# Mutating a nanobody against a Flavobacteriaceae glycosyltransferase subunit

The site studied here places aromatic and aliphatic side chains close to charges of both signs. A binder must therefore cover a greasy surface without stranding charged groups away from water or a partner. The target is dolichyl-diphosphooligosaccharide--protein glycosyltransferase subunit 2 from Flavobacteriaceae, possibly a single domain of it, and the binder is a 114-residue nanobody. All structures and outcomes below are computed, and none comes from a binding experiment.

Target sequence: MNLLKFKDWKKKAENLFGENIEDWKFQCPSCKGVQTLKDFKEAKIKDPETKFYFSCIGRWVENKGCKWTLGGLLQIHKTEVINKDGESIPVFEFDNSTVEK

Starting nanobody: QVQLQESGGGLVQAGGSLRLSCAASGSLSSFDAVGWYRQAPGKQREFVAISNPLFDFYAGSVKGRFTISRDNAKNTVYLQMNSLEPEDTAVYYCNVQRGDVDYWGQGTQVTVSA

A model of the two together, with the target as the first chain:
Amino acid sequence: MNLLKFKDWKKKAENLFGENIEDWKFQCPSCKGVQTLKDFKEAKIKDPETKFYFSCIGRWVENKGCKWTLGGLLQIHKTEVINKDGESIPVFEFDNSTVEK
Amino acid sequence: QVQLQESGGGLVQAGGSLRLSCAASGSLSSFDAVGWYRQAPGKQREFVAISNPLFDFYAGSVKGRFTISRDNAKNTVYLQMNSLEPEDTAVYYCNVQRGDVDYWGQGTQVTVSA
Repeated sequence: MNLLKFKDWKKKAENLFGENIEDWKFQCPSCKGVQTLKDFKEAKIKDPETKFYFSCIGRWVENKGCKWTLGGLLQIHKTEVINKDGESIPVFEFDNSTVEK
Repeated sequence: QVQLQESGGGLVQAGGSLRLSCAASGSLSSFDAVGWYRQAPGKQREFVAISNPLFDFYAGSVKGRFTISRDNAKNTVYLQMNSLEPEDTAVYYCNVQRGDVDYWGQGTQVTVSA
């Protein structure tokens, strides 16, 4: 289990994808599908900001992703992020397979 | 089963500031997100700000002027509104979300005069 402070986790994402959170790429641990907040917004998913980093887009979109979400009984995530209140938040891994150096 | 009570609304001149509060009957840490929405007369309720455990997001029209925050010890969500404009006039609603269920407060009126 990787336990990261939010500031370190954010810097990692910014180095990979830039400062726009909508472009950050997350990978579902179950189906390995890649998703972004922009994908959720384009699909018109309700309250996309509360879903994109821990719940697979396939819960709302047919023929894309799967039905997986974090925080259930099975804990297959590899990373938790410590937020400003000291809470440990499970997240999908970043997808770095398409990132150019 | 979740009760939300907004306060802090009122009449303010353009350029002024207000801080809205929302007291929740349950623990804020149990919700997936907390947020603020608003509804002007004759319009649909619109997004203002949302705070999940990792991120805060704002509507473009309020970015840089409004700040969402929370105090988990007091189970209270805040919206600090600065540089208010007449277009910010609306009933402001507190929202909390758990799973696919939304809980709403009754709203507090904010009126911004020129």

Numbering runs sequentially along each chain and follows no antibody scheme. Every mutation is in the nanobody, and each design is built on and compared with the current lead, initially the starting sequence.

## 1. L54F and D56V

With the CDR2 mutations L54F and D56V, predicted affinity falls. In the lead, Leu54 nestles against the target's Phe6, Trp9, Tyr53, Val81 and Ile89, while Asp56 forms a salt bridge with target Lys84. Phenylalanine may crowd the first site and valine removes the charge from the second, but the variant cannot be placed reliably, so neither explanation is established.

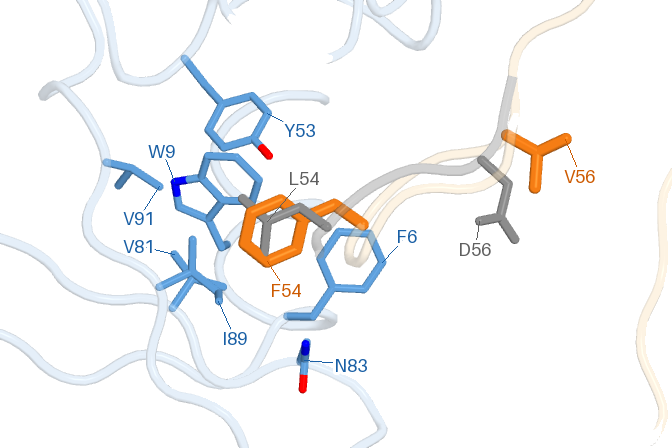
L54F and D56V near target Phe6, Trp9, Tyr53 and Ile89, with old side chains gray, new ones orange and target residues blue. Throughout, dashed lines are the polar contacts of just the one model drawn; some don't hold up in repeat predictions, and the text doesn't count them.

## 2. L54V and F55A

Combining L54V with F55A lowers predicted affinity. The lead's Phe55 lies against a largely aromatic patch formed by target Phe6, Trp9, Ile21, Trp24, Phe52 and Tyr53. Shrinking two neighboring side chains plausibly leaves hydrophobic surface uncovered, although no dependable binding geometry emerges.

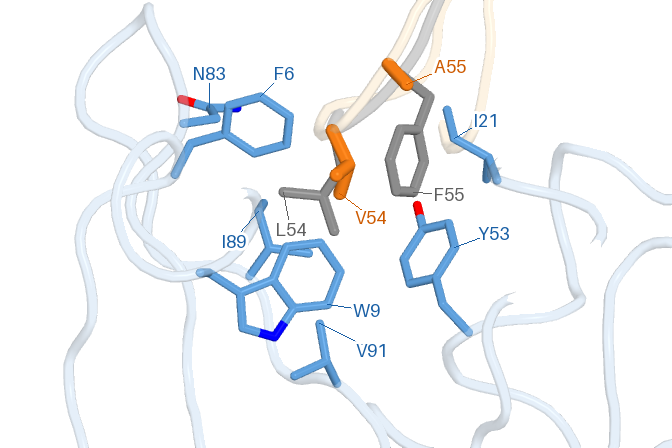
L54V and F55A laid onto the earlier design's pose, beside target Phe6, Trp9, Ile21 and Tyr53.

## 3. N52Q and D56W

This design carries N52Q and D56W, and its predicted affinity falls. The lead's Asn52, in CDR2, hydrogen-bonds to the backbone of target Glu49 and rests against Tyr53. Glutamine moves the amide farther out, and tryptophan cannot replace the salt bridge to Lys84. With the placement uncertain, either could be responsible.

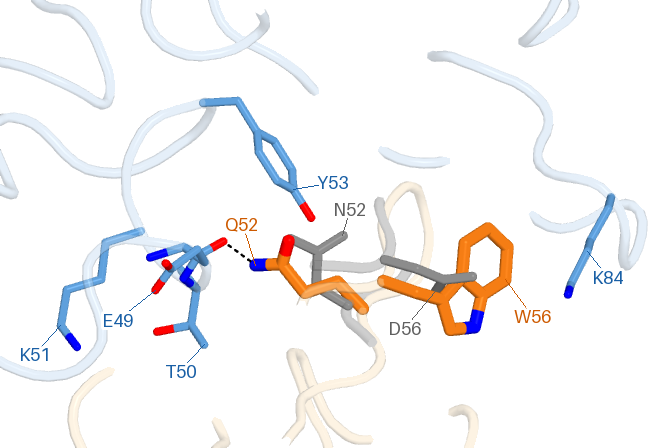
N52Q and D56W with target Glu49, Thr50, Tyr53 and Lys84.

## 4. L54H and F57R

L54H and F57R together reduce predicted affinity. Phe57 of CDR2 ordinarily touches target Ile21, Leu37, Glu49 and Phe52. Both mutations bring polar groups into mostly nonpolar surroundings, which may cost more than any pairing of arginine with Glu49 could return. The modelled complex is too doubtful to check this.

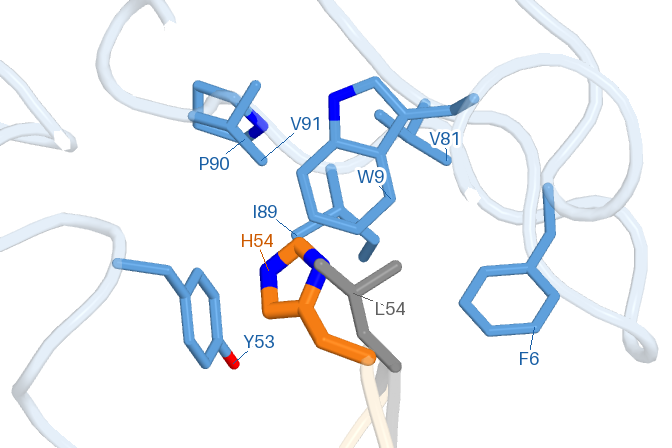
L54H laid onto the earlier design's pose, among target Phe6, Trp9, Tyr53, Val81 and Ile89.

## 5. L54I

Predicted affinity falls with L54I alone. Isoleucine matches leucine in size and hydrophobicity but branches nearer the backbone, and the variant finds no convincing position on the target. The hollow beside target Trp9 and Val81, or the nanobody loop itself, appears sensitive to side-chain shape.

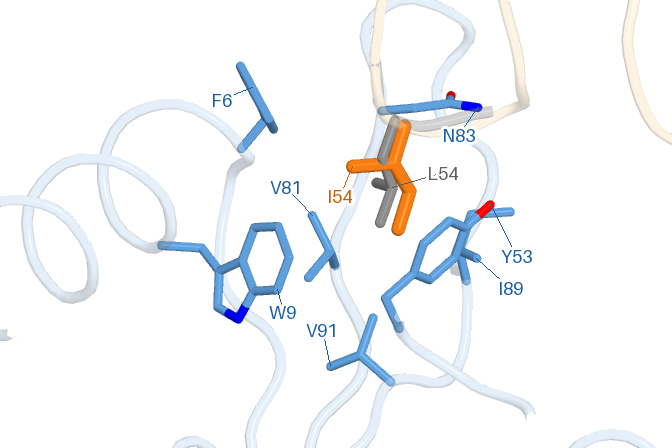
L54I with target Phe6, Trp9, Tyr53, Val81 and Ile89.

## 6. N52G and F57L

For N52G with F57L, predicted affinity drops. Glycine removes the amide that lies by target Glu49 and loosens the loop, while leucine offers Ile21, Leu37 and Phe52 less surface than a ring does. Both are plausible costs, but the new contacts remain unresolved.

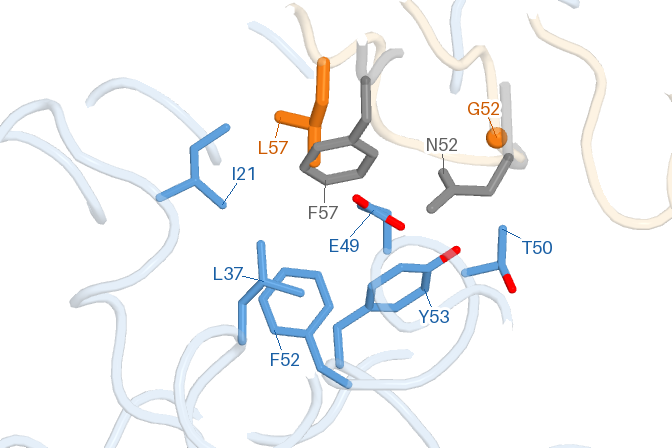
F57L and N52G near target Ile21, Leu37, Glu49, Phe52 and Tyr53.

## 7. A33I and F55L

Introducing A33I in CDR1 alongside F55L lowers predicted affinity. The lead's small Ala33 sits against target Thr50, where isoleucine may be too bulky, and leucine takes the place of the ring on the aromatic patch. No trustworthy arrangement is found, and this pair alone cannot apportion the loss.

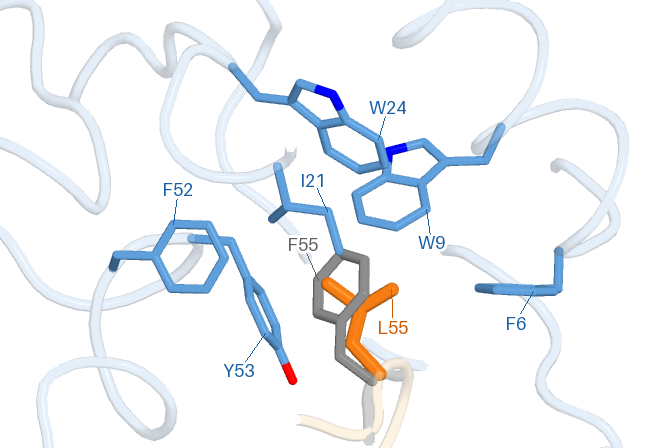
F55L against target Phe6, Trp9, Ile21, Trp24, Phe52 and Tyr53.

## 8. N52D

The single mutation N52D makes predicted affinity fall. Aspartate keeps the outline of asparagine but has no side-chain hydrogen-bond donor, and it brings negative charge toward target Glu49. Either difference could explain why the binding mode becomes uncertain.

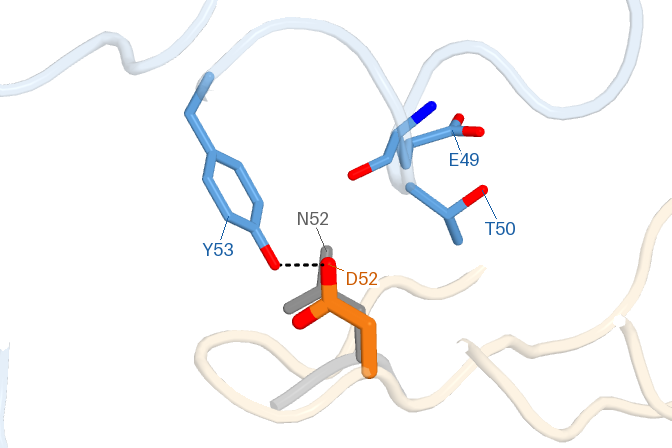
N52D beside target Glu49, Thr50 and Tyr53.

## 9. D56W

On its own, D56W reduces predicted affinity, again without a reliable placement. It is therefore harmful even without the N52Q that accompanies it in design 3. Losing the salt bridge to target Lys84 is a likely reason, and would also fit valine at this position, though tryptophan's bulk may contribute.

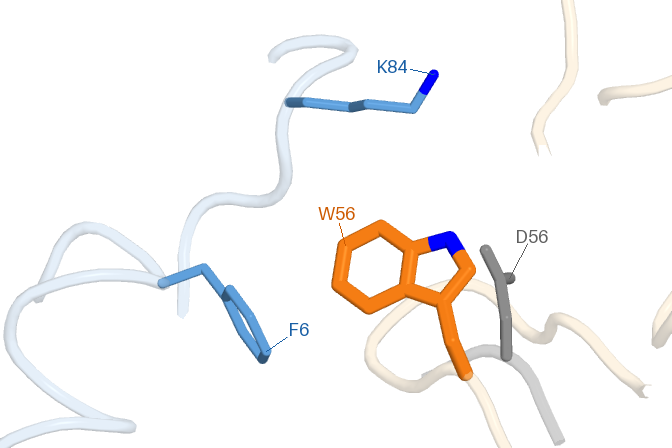
D56W with target Phe6 and Lys84.

## 10. L54G

When L54G is made, predicted affinity falls. Glycine leaves no side chain to cover target Phe6, Trp9, Tyr53, Val81 and Ile89, and the complex is poorly defined. Taken with L54I, this suggests that the position needs both leucine's volume and its shape.

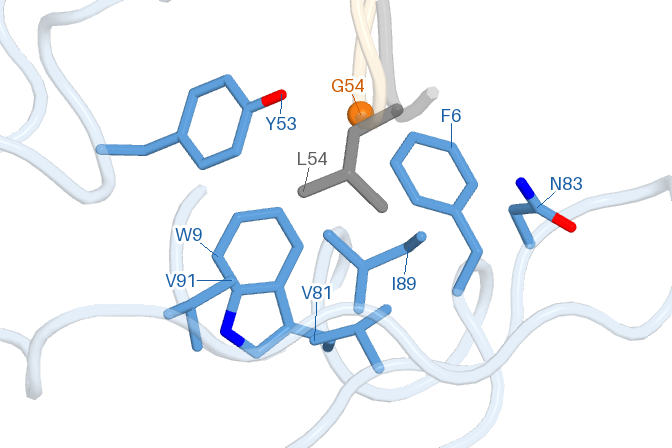
L54G laid onto the earlier design's pose, facing target Phe6, Trp9, Tyr53, Val81 and Ile89.

## 11. Q97K

With Q97K in CDR3, predicted affinity rises sharply. Gln97 touches and hydrogen-bonds to target Asp47, and lysine keeps the contact while forming a salt bridge. Nearby, the nanobody's Asp100 gains a backbone hydrogen bond to target Lys46 and a salt bridge with Lys51. Matching the charge of Asp47 seems to help settle the loop against the target. This design becomes the current lead.

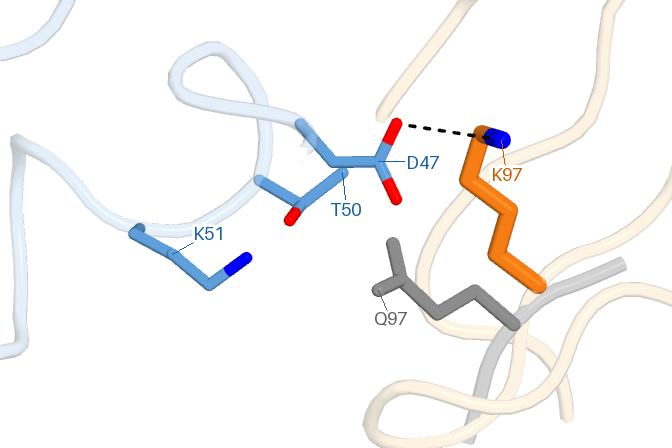
Q97K with target Asp47, Thr50 and Lys51.

## 12. S29G and F55N

Pairing S29G in CDR1 with F55N lowers predicted affinity. Position 29 only grazes target Glu87 as either serine or glycine, whereas Asn55 keeps just Ile21 from the patch that phenylalanine covers. The lost aromatic contacts are the likelier cause, although glycine may also affect its loop.

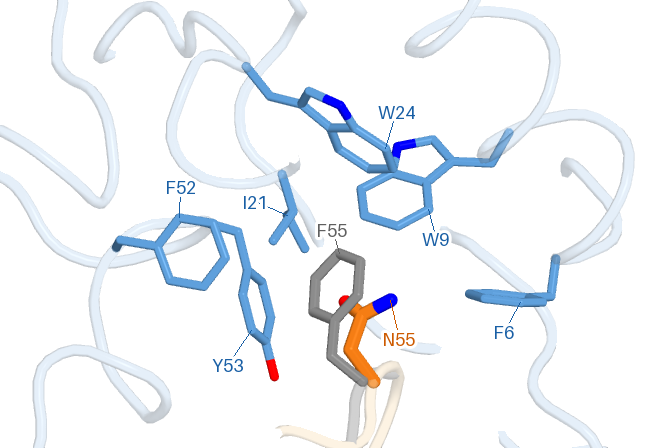
F55N facing target Phe6, Trp9, Ile21, Trp24, Phe52 and Tyr53.

## 13. F55Y

F55Y leaves predicted affinity essentially unchanged. Tyrosine retains target Phe6 and Ile21 but not Trp9, Trp24, Phe52 or Tyr53, and the nanobody's Leu54 loses touch with Phe6. The contacts do not explain why this costs so little. The lead keeps Phe55.

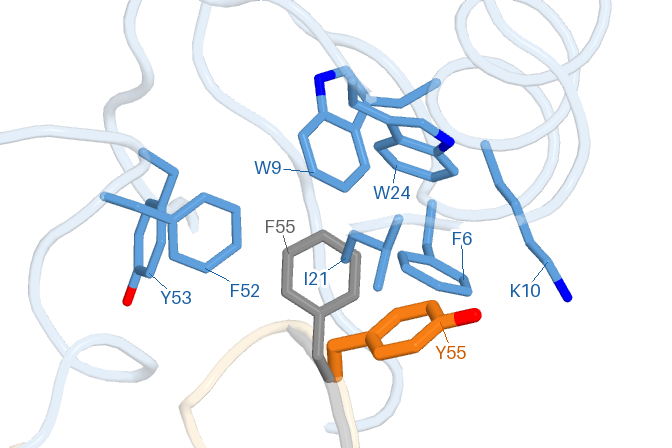
F55Y near target Phe6, Trp9, Lys10, Ile21 and Trp24.

## 14. K97R and D100G

Predicted affinity declines with K97R and D100G, both in CDR3. Arginine preserves the contact and salt bridge with target Asp47, but Gly100 gives up the links to Lys46 and Lys51. Those losses or a more flexible loop may be responsible, though arginine is not tested separately.

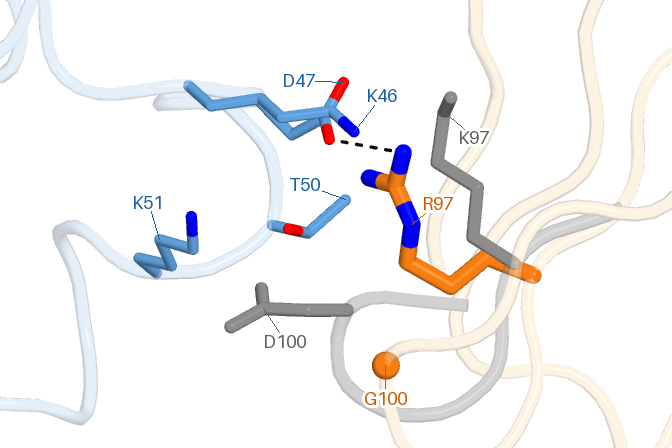
K97R and D100G with target Lys46, Asp47, Thr50 and Lys51.

## 15. F55L and D102E

With F55L and the CDR3 mutation D102E, predicted affinity holds about level. Leu55 still reaches target Phe6, Trp9, Ile21 and Trp24, but not Phe52 or Tyr53, and Leu54 parts from Phe6. Glu102 loses aspartate's salt bridge with target Lys46 while staying near the like-charged Asp47.

The nanobody's Asp100 also loses its links to Lys46 and Lys51. The level outcome is unexplained by these contacts, and it cautions against blaming those links alone for design 14. Neither mutation is kept.

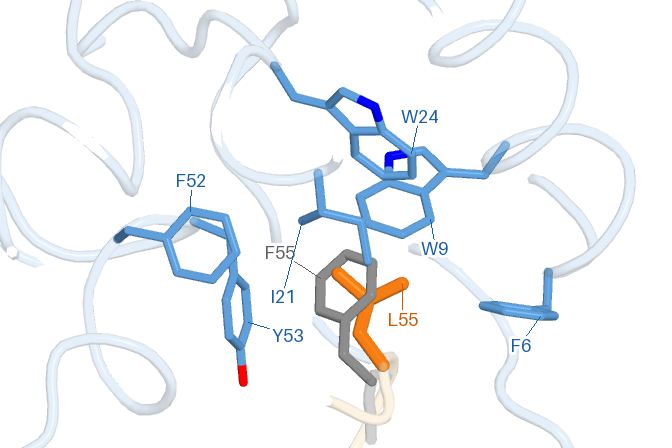
F55L among target Phe6, Trp9, Ile21, Trp24, Phe52 and Tyr53.

## 16. N52T and P53N

N52T and P53N, adjacent in CDR2, raise predicted affinity. Thr52 gives up asparagine's hydrogen bond to the target's Glu49 backbone, but rests on Glu49 and Thr50 and hydrogen-bonds to Tyr53. The nanobody's Asn53 keeps proline's backbone hydrogen bond to target Asn83 and its contact with Ile89, and also hydrogen-bonds to target Tyr53.

Compact, neutral polar groups appear to suit this tyrosine, whose hydroxyl can both donate and accept hydrogen bonds. Neither mutation can be credited alone, and both join Q97K in the current lead.

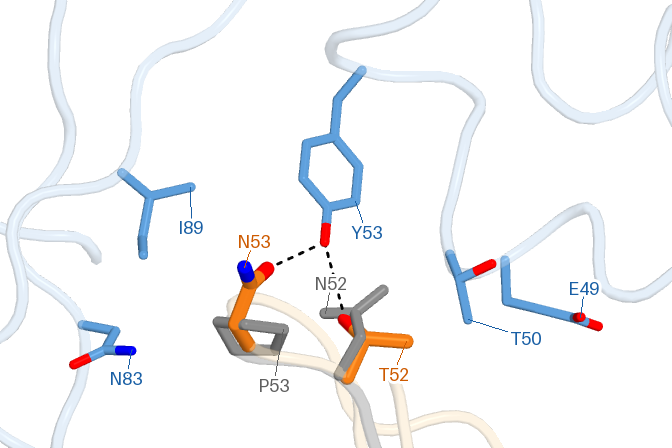
P53N and N52T with target Glu49, Thr50, Tyr53, Asn83 and Ile89.

## 17. F55V and K97L

Under F55V and K97L, predicted affinity falls steeply. Val55 reaches only target Phe6 and Ile21. Leu97 escapes lysine's proximity to the like-charged target Lys46 and still touches Asp47, but cannot form the salt bridge. The nanobody's Asp32 also leaves target Thr50, and its Asn53 leaves target Tyr53 and Ile89. Weakening the hydrophobic and charged regions at once probably loosens the wider interface.

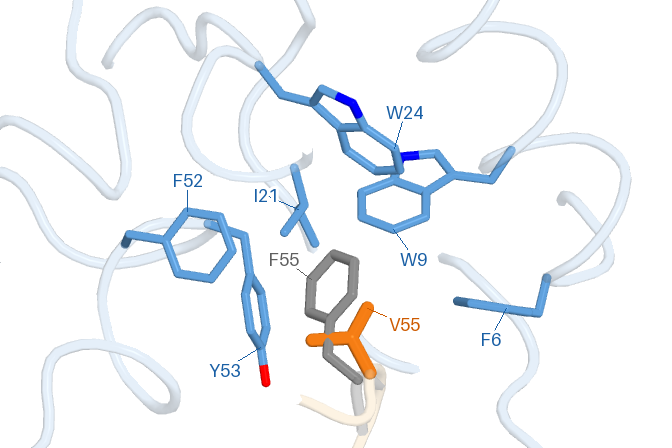
F55V facing target Phe6, Trp9, Ile21, Trp24, Phe52 and Tyr53.

## 18. A33G and F55L

A33G with F55L produces no appreciable change in predicted affinity, and the lead stands. Position 33 only brushes target Thr50 before and after, while Leu55 keeps all of phenylalanine's partners except Trp24. Leucine again seems adequate here, which points toward Ile33 as the problem in design 7, although that design has a different parent.

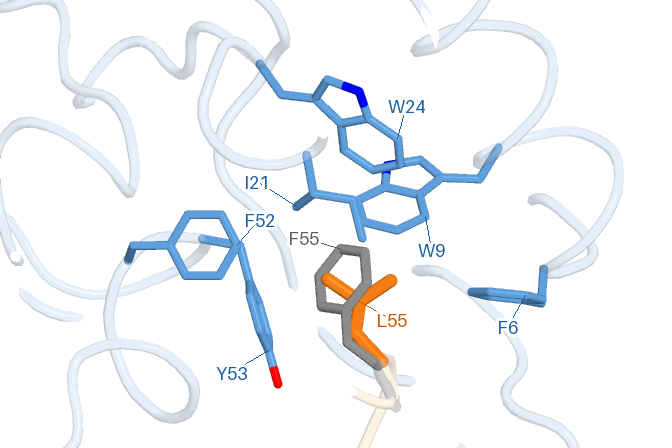
F55L beside target Phe6, Trp9, Ile21, Trp24, Phe52 and Tyr53.

## What the target asks of a binder

The best design overall is design 16, carrying N52T, P53N and Q97K. Its predicted affinity is far above that of the starting nanobody, and its modelled interface is moderately confident.

Final nanobody: QVQLQESGGGLVQAGGSLRLSCAASGSLSSFDAVGWYRQAPGKQREFVAISTNLFDFYAGSVKGRFTISRDNAKNTVYLQMNSLEPEDTAVYYCNVKRGDVDYWGQGTQVTVSA

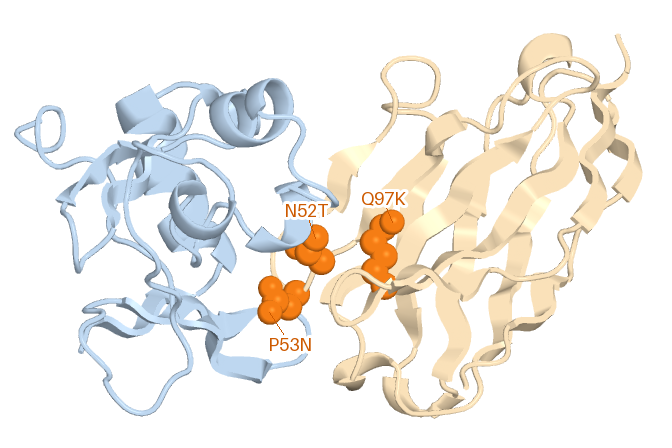
The whole final complex, with the target pale blue, the nanobody pale orange and side chains that differ from the start as orange spheres.

The predictions favor a hydrophobic CDR2 core with well-matched polar groups around it. Position 54 prefers leucine against the target's Phe6, Trp9, Tyr53, Val81 and Ile89. Position 55 is more forgiving: phenylalanine covers the aromatic patch most fully, but tyrosine and leucine appear tolerated. Phe57 is worth retaining against target Ile21, Leu37 and Phe52, although it is never changed alone.

Around this core, the predictions favor the nanobody's Thr52 and Asn53 together as partners for target Tyr53, Asp56 opposite Lys84 and, above all, Lys97 opposite Asp47. Asp100 and Asp102 complement target Lys51 and Lys46, with weaker evidence that these pairings are needed.

The clearest changes to avoid are isoleucine or glycine at 54, aspartate at 52 and tryptophan at 56. On the evidence of paired mutations, the predictions also disfavor alanine, valine or asparagine at 55, bulk at 33, glycine at 100 and loss of the positive charge at 97.